Substitutions in a minibinder against a cold-shock protein

The target is a cold-shock protein from Alphaproteobacteria.

Target sequence: MRQTGTVKFFNNEKGFGFIAPDDGSNDVFVHVSALERSGMSSLVEGARVTFDTEPDKRGKGPKAVDLQPAK

Starting binder: SEEERVEKIIEESVEELKDVAVILGNVALKELRRGEDYKAVIKRMKNRAAAPVAQHLEEKGIDLSDEDQEQVIDETVENLKKVIKEKLAQ

A model of the two together, with the target as the first chain:
Amino acid sequence: MRQTGTVKFFNNEKGFGFIAPDDGSNDVFVHVSALERSGMSSLVEGARVTFDTEPDKRGKGPKAVDLQPAK
Amino acid sequence: SEEERVEKIIEESVEELKDVAVILGNVALKELRRGEDYKAVIKRMKNRAAAPVAQHLEEKGIDLSDEDQEQVIDETVENLKKVIKEKLAQ
């Protein structure tokens, strides 16, 4: 399931942040490991991204994978 | 005892997650300064805390019951509230 959204925040030191999907669904957790697997190193607040979601087993919500910059 | 071991793991995890509490506390302050409601901001921070808490426990190889993990989340949220209070007092 591919979505587009806006980065709410991303903290480089701890390597996590959240993305607000355009459809208004709940914020999506993003960890730096997912960025690294996507060929990215960090995110900037307000940046536009496309991504898929996976269930986060113990995090009680979806997590972002396969991220790419968006226009 | 197993209960004592779990309590120590929770205490240590909450201590190690104080940096997450600071990050989310600063995010919460930004939202509060934009005029958002305190209870709504705290609820949102609690929802956001679940994933980084779970990530931390997974990285440490720690497997807690849902109830014990919720206690880690709840205590991390209490720490982020303290961050908010401290920053507002400055």
């Amino acid at each position: 399931m591919r979505q587009t959204g806006t980065v709410k925040f991303f903290n480089n030191e701890k390597g996590f942040g959240f993305i607000a999907p355009d459809d208004g669904s709940n914020d999506v957790f993003v960890h730096v490991s997912a960025l690294e697997r996507s060929g990215m190193s960090s995110l900037v607040e307000g940046a536009r991204v496309t991504f898929d979601t996976e269930p986060d087993k113990r995090g009680k919500g979806p997590k972002a994978v396969d991220l790419q910059p968006a226009k | 005892s197993e209960e004592e071991r779990v309590e120590k793991i929770i205490e240590e995890s909450v201590e190690e997650l104080k940096d997450v509490a600071v990050i989310l506390g600063n995010v919460a302050l930004k939202e509060l300064r934009r005029g958002e409601d305190y209870k709504a901001v705290i609820k949102r921070m609690k929802n956001r805390a679940a994933a980084p808490v779970a990530q931390h426990l997974e990285e440490k190889g720690i497997d807690l019951s849902d109830e014990d993990q919720e206690q880690v989340i709840d205590e991390t949220v209490e720490n982020l509230k303290k961050v908010i209070k401290e920053k507002l007092a400055q």

Every structure and every effect on binding here comes from computational prediction rather than measurement.

1. Q: Does V27A/D66N help or hurt predicted binding? A: It hurts, so the starting design remains the parent. In binder helix 1, Ala27 still touches target Phe9, but offers less hydrophobic surface than valine. In helix 3, Asn66 loses a marginal contact with target Arg58, and binder Glu70 loses its salt bridge to target Lys60. Neither substitution can be blamed alone.

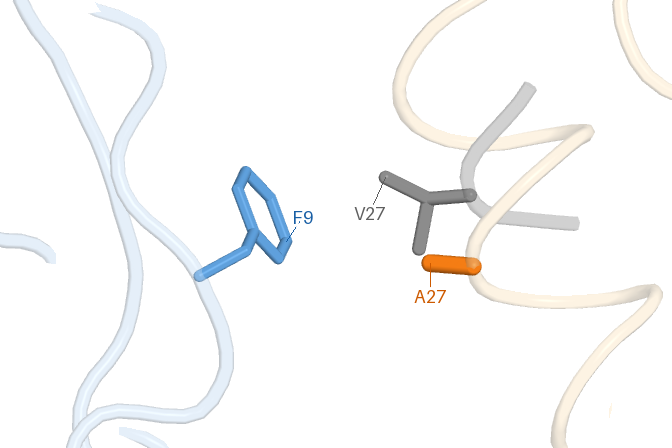
V27A beside target Phe9, with the old side chain gray, the new one orange and target residues blue. Each close-up shows one of several predicted models, with close polar atoms joined by dashes; a bond that most other predictions lack is treated as absent in the text.

2. Q: E75K: good idea or bad idea? A: Neither, really; modelled binding holds steady and the parent stays. This helix 3 position has no lasting contact with the target under either charge.

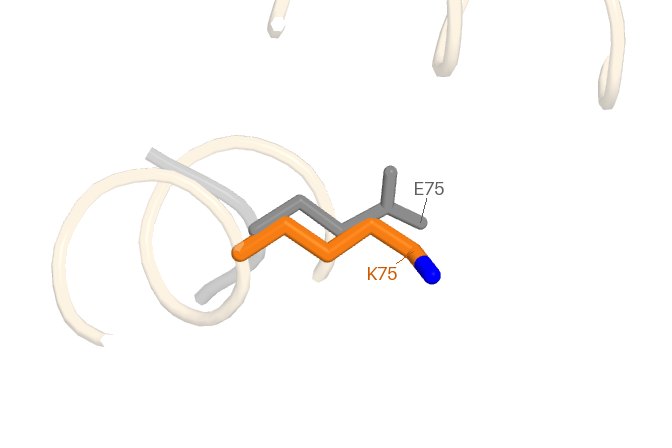
E75K, with no target residue near enough to draw.

3. Q: A quick check on P52V: gain, loss or wash? A: A predicted gain, and this candidate becomes the parent. In helix 2, Val52 keeps proline's contacts with target Phe16 and Phe29 and adds Phe18, which binder Ala51 now also reaches. Valine may fit this aromatic patch better, and removing proline may steady the helix.

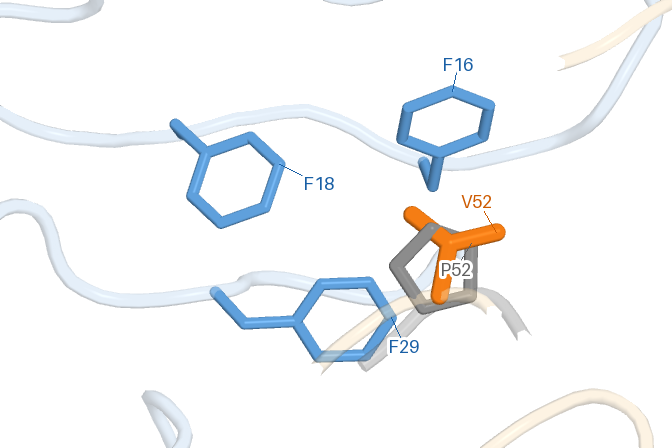
P52V with target Phe16, Phe18 and Phe29.

4. Q: What is the computed effect of D63E? A: Neutral, so the parent stays. Either acid in this binder loop forms a salt bridge with target Arg58.

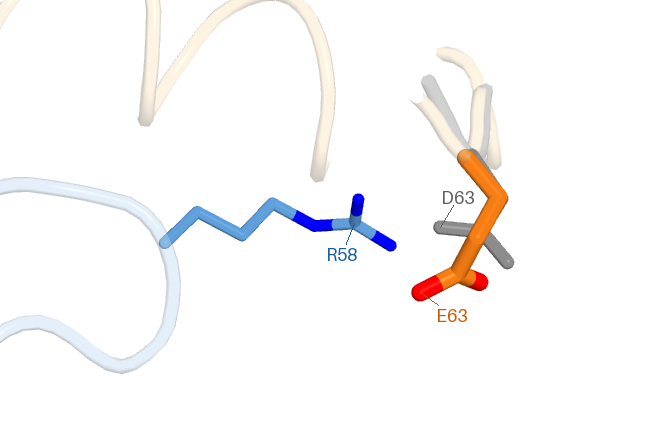
D63E with target Arg58.

5. Q: At our best estimate, does R48I/D63A strengthen, weaken or preserve binding? A: It weakens it, by this prediction, and is dropped. In helix 2, Arg48 lies against target Phe9 and Phe18 and pairs with Asp27; isoleucine keeps only Phe18. Binder Ala63 also gives up the bridge to target Arg58, so either loss could matter.

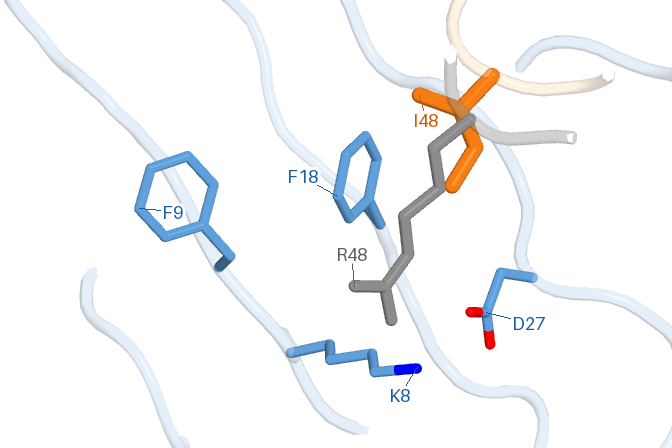
R48I with target Lys8, Phe9, Phe18 and Asp27.

6. Q: Does predicted binding survive D63I intact? A: Yes, about unchanged, and the parent stays. The loop's bridge to target Arg58 disappears at no evident cost, which points to R48I as the likelier cause of the previous loss.

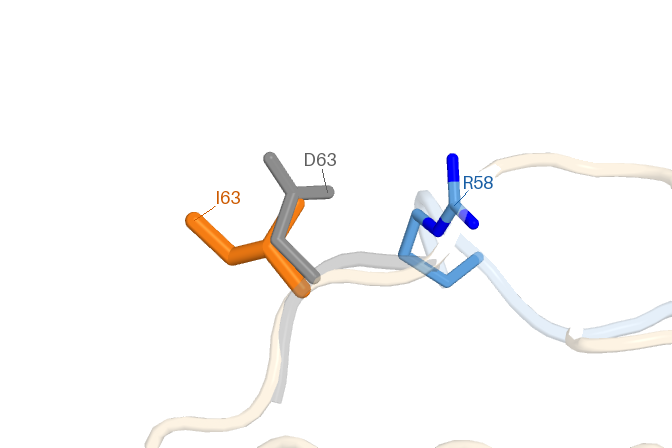
D63I with target Arg58.

7. Q: Does R48Y help or hurt? A: It helps predicted binding greatly and joins P52V in the parent. Tyr48 keeps contact with target Phe9 and Phe18, and trades the salt bridge for hydrogen bonds to target Lys8 and Asp27. A ring tipped with a hydroxyl seems to suit this aromatic patch with its charged rim. Binder Leu24 also meets target Phe16, and binder Glu31 pairs with target Lys8.

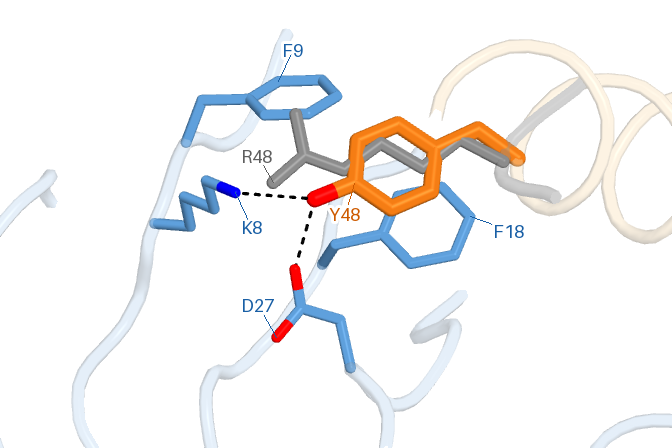
R48Y with target Lys8, Phe9, Phe18 and Asp27.

8. Q: Is E58D a good idea or a bad one? A: Neither; expected binding holds steady, as does the parent. The shorter helix 2 acid switches its salt bridge from target Arg58 to Lys57, apparently an even trade.

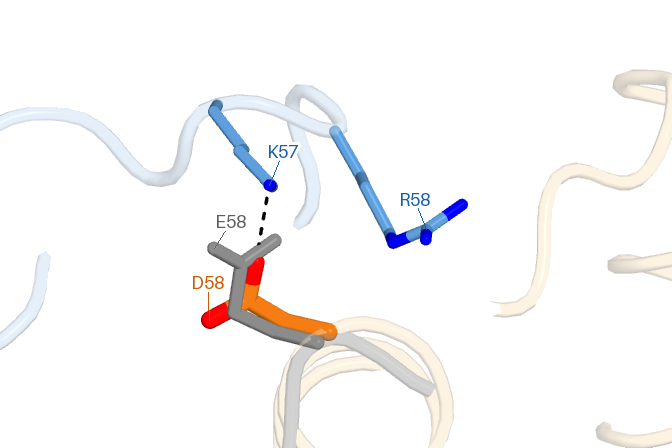
E58D with target Lys57 and Arg58.

9. Q: I23H/A51Y: gain, loss or wash? A: A large predicted loss, so neither is kept. In helix 1, His23 gives up target Lys14 and Phe16 while gaining Phe9 and a hydrogen bond to Asn11. In helix 2, Tyr51 retains target Phe18 and Phe29 and reaches Asp56, Gly61 and the Pro62 backbone. Lost isoleucine packing or tyrosine's bulk could be responsible.

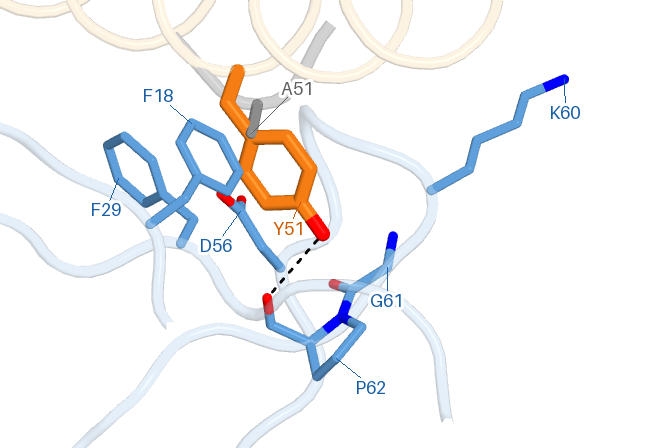
A51Y with target Phe18, Phe29, Asp56, Lys60, Gly61 and Pro62.

10. Q: How does K30Y affect modelled binding? A: Neutrally, and the parent stays. Helix 1 loses a salt bridge to target Glu45 and tyrosine finds no steady partner, so that bridge looks dispensable.

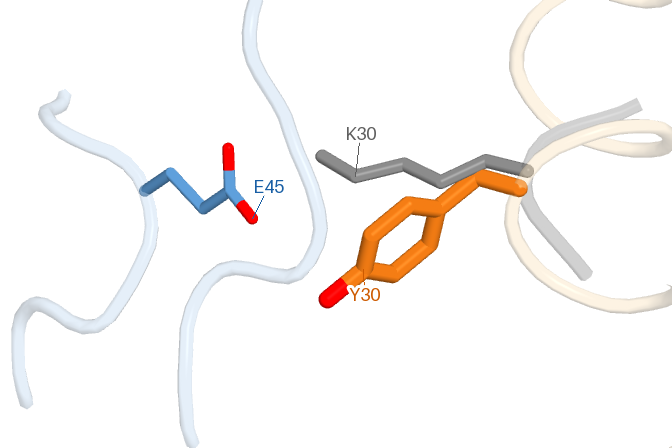
K30Y with target Glu45.

11. Q: Would you estimate that L57W strengthens, weakens or preserves binding? A: It preserves it, by this prediction, and is not adopted. Neither side chain at this helix 2 position steadily engages the target here, so the added bulk seems to go unused.

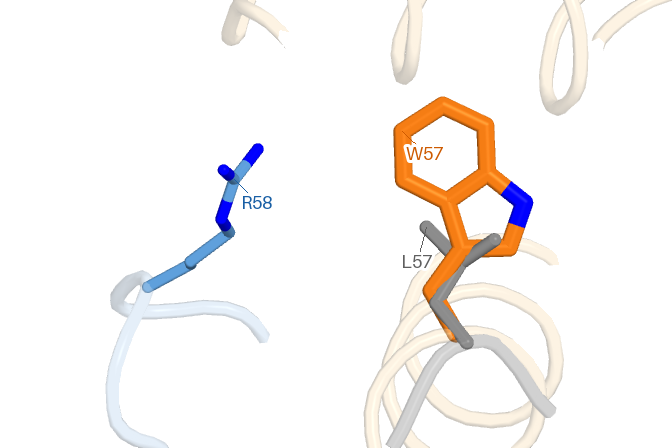
L57W with target Arg58.

12. Q: Does binding come through L24R intact? A: No, it is predicted to weaken sharply, and the parent stays. In helix 1, Leu24 rests against target Phe16. The candidate cannot be placed reliably on the target, so its contacts are unknown; a charge in a hydrophobic contact is a plausible cause.

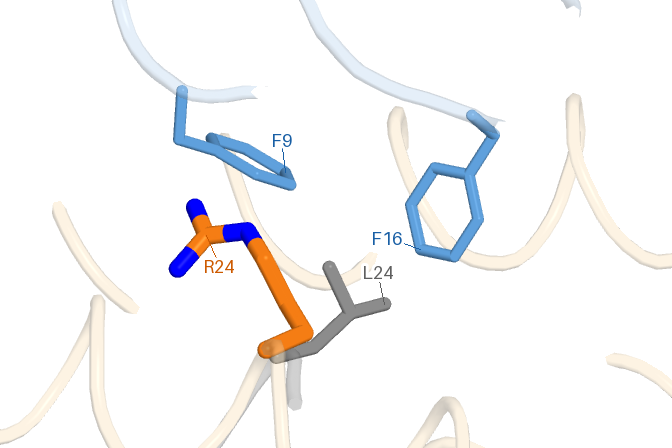
L24R laid onto the parent's pose, with target Phe9 and Phe16.

13. Q: Does K8A/Y48R help or hurt? A: It hurts predicted binding and is dropped. Binder position 8, in helix 1, makes no steady contact either way. Binder Arg48 restores the bridge to target Asp27 but loses tyrosine's hydrogen bonds. This reverses candidate 7, making it the likely cause.

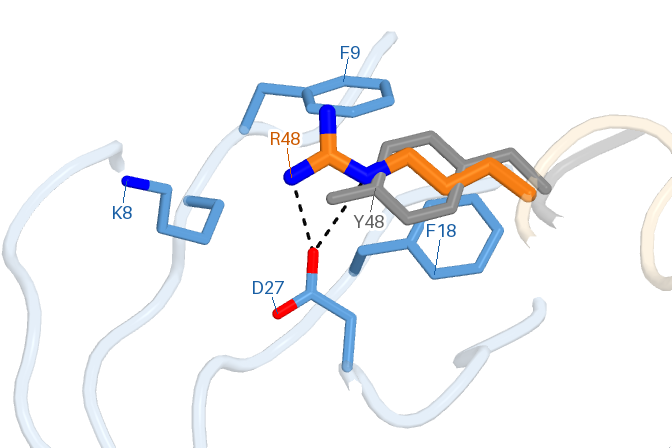
Y48R with target Lys8, Phe9, Phe18 and Asp27.

14. Q: Y48H: good idea or bad idea for binding? A: Predicted affinity drops, so tyrosine stays. Histidine keeps target Phe18 and a hydrogen bond to Asp27, but loses Phe9 and Lys8. The smaller ring seems unable to span the site.

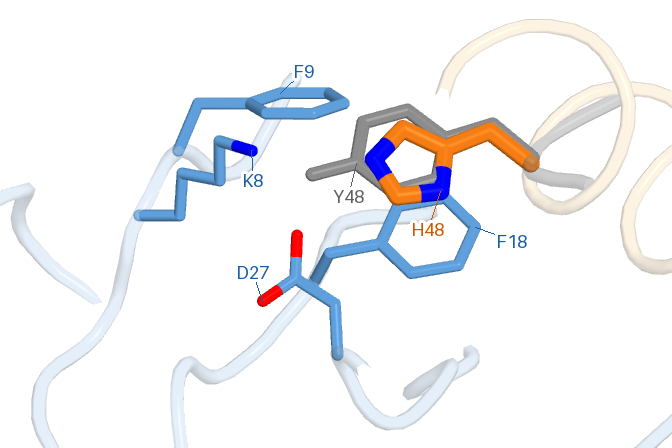
Y48H with target Lys8, Phe9, Phe18 and Asp27.

15. Q: A quick check on E58D/Q69V: gain, loss or wash? A: A computed gain, and both enter the parent. Binder Asp58 bridges to target Lys57 and Arg58, despite the like charge of target Asp56 nearby. In helix 3, Val69 gives up a hydrogen bond to the target Arg58 backbone and only grazes that loop, while binder Ala50, Ala54 and Ile73 settle against target Lys60. E58D alone is neutral, so the gain presumably needs Q69V, alone or in combination.

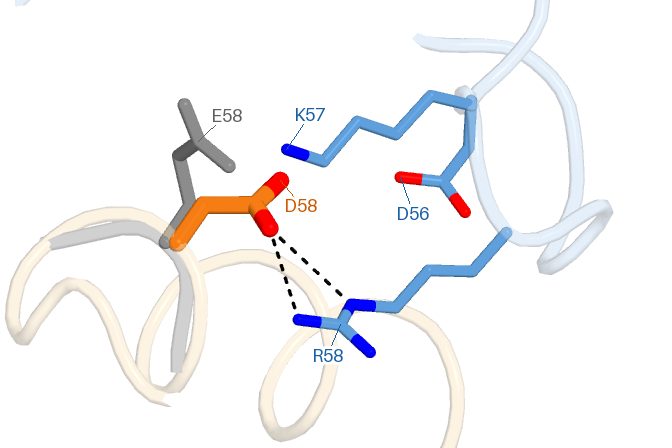
E58D with target Asp56, Lys57 and Arg58.

16. Q: What is the predicted effect of I23S/L64Y? A: Negative, and strongly so; the parent stays. Binder Ser23 hydrogen-bonds to target Asn11 but loses isoleucine's packing against Asn11, Lys14 and Phe16. In the binder loop, Tyr64 makes a backbone hydrogen bond to target Arg58, while binder Ile62 loses its own. Lost packing is a plausible cause, though the pair does not isolate it.

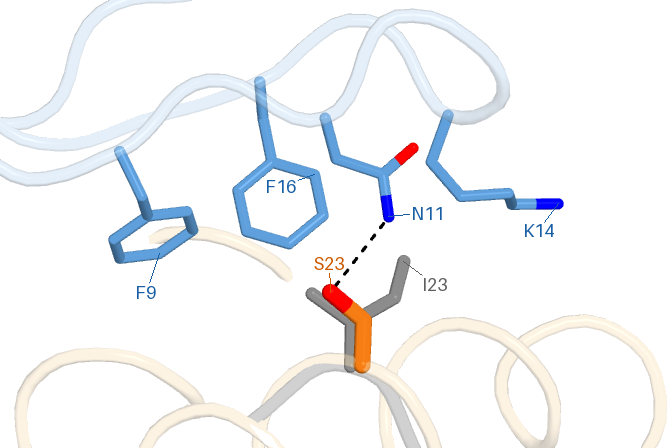
I23S with target Phe9, Asn11, Lys14 and Phe16.

17. Q: At our best estimate, does Y48I strengthen, weaken or preserve binding? A: It weakens it greatly, by this prediction, and is dropped. Isoleucine touches only target Phe18, losing Lys8, Phe9 and Asp27, probably for want of both reach and a polar tip.

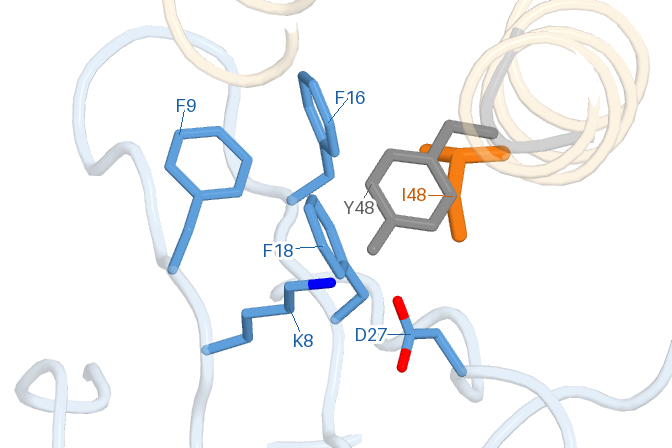
Y48I with target Lys8, Phe9, Phe16, Phe18 and Asp27.

18. Q: Does modelled binding survive E16K/A51L intact? A: Yes, about unchanged, so the parent stays. In helix 1, Lys16 merely brushes target Lys14. Binder Leu51 keeps target Phe18 and Phe29 and adds Asp56, Lys60, Gly61 and Lys63. There seems to be room for leucine, but the extra contact brings no net gain in this pair.

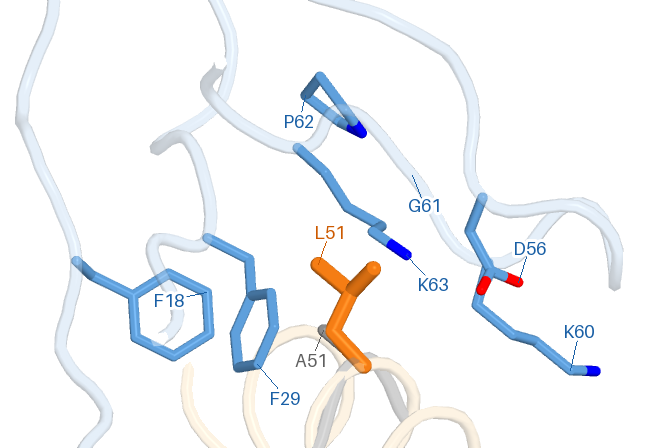
A51L with target Phe18, Phe29, Asp56 and Lys60 through Lys63.

19. Q: Does I23N help or hurt? A: It hurts predicted binding and is dropped. Asparagine touches and hydrogen-bonds to target Asn11 but loses Lys14 and Phe16. Tested alone, it suggests that a hydrogen bond cannot replace hydrophobic packing here, and that position 23 contributes to the losses in candidates 9 and 16.

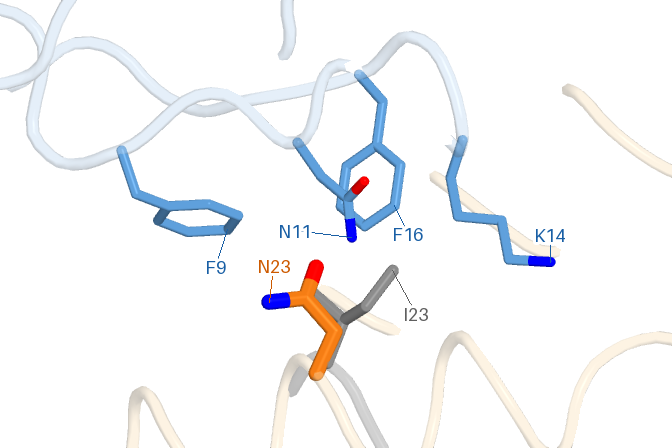
I23N with target Phe9, Asn11, Lys14 and Phe16.

The best design carries R48Y/P52V/E58D/Q69V and has a confidently modelled interface, with predicted binding far better than at the start.

Final binder: SEEERVEKIIEESVEELKDVAVILGNVALKELRRGEDYKAVIKRMKNYAAAVVAQHLDEKGIDLSDEDVEQVIDETVENLKKVIKEKLAQ

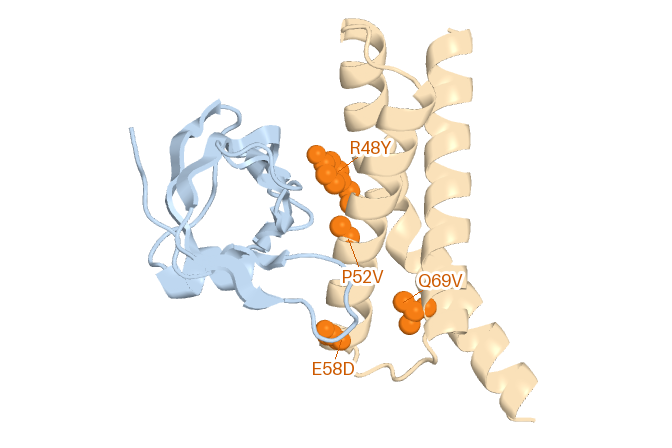
The final complex, with the target pale blue, the binder pale orange and side chains that differ from the start as orange spheres.

The predictions favor a binder that covers the target's aromatic face of Phe9, Phe16, Phe18 and Phe29. On the binder, that means hydrophobic Ile23 and Leu24, valine over proline at 52, and especially Tyr48, whose ring meets the patch while its hydroxyl can reach target Lys8 and Asp27. Binder position 51 accepts alanine or leucine. Beside the target's basic loop, from Lys57 to Lys60, they favor binder Asp58 together with Val69.

They disfavor polar replacements at binder position 23, arginine at 24, and arginine, histidine or isoleucine in place of Tyr48. The salt bridges from binder positions 30 and 63 appear optional, and added bulk or extra contacts do not by themselves promise better predicted binding.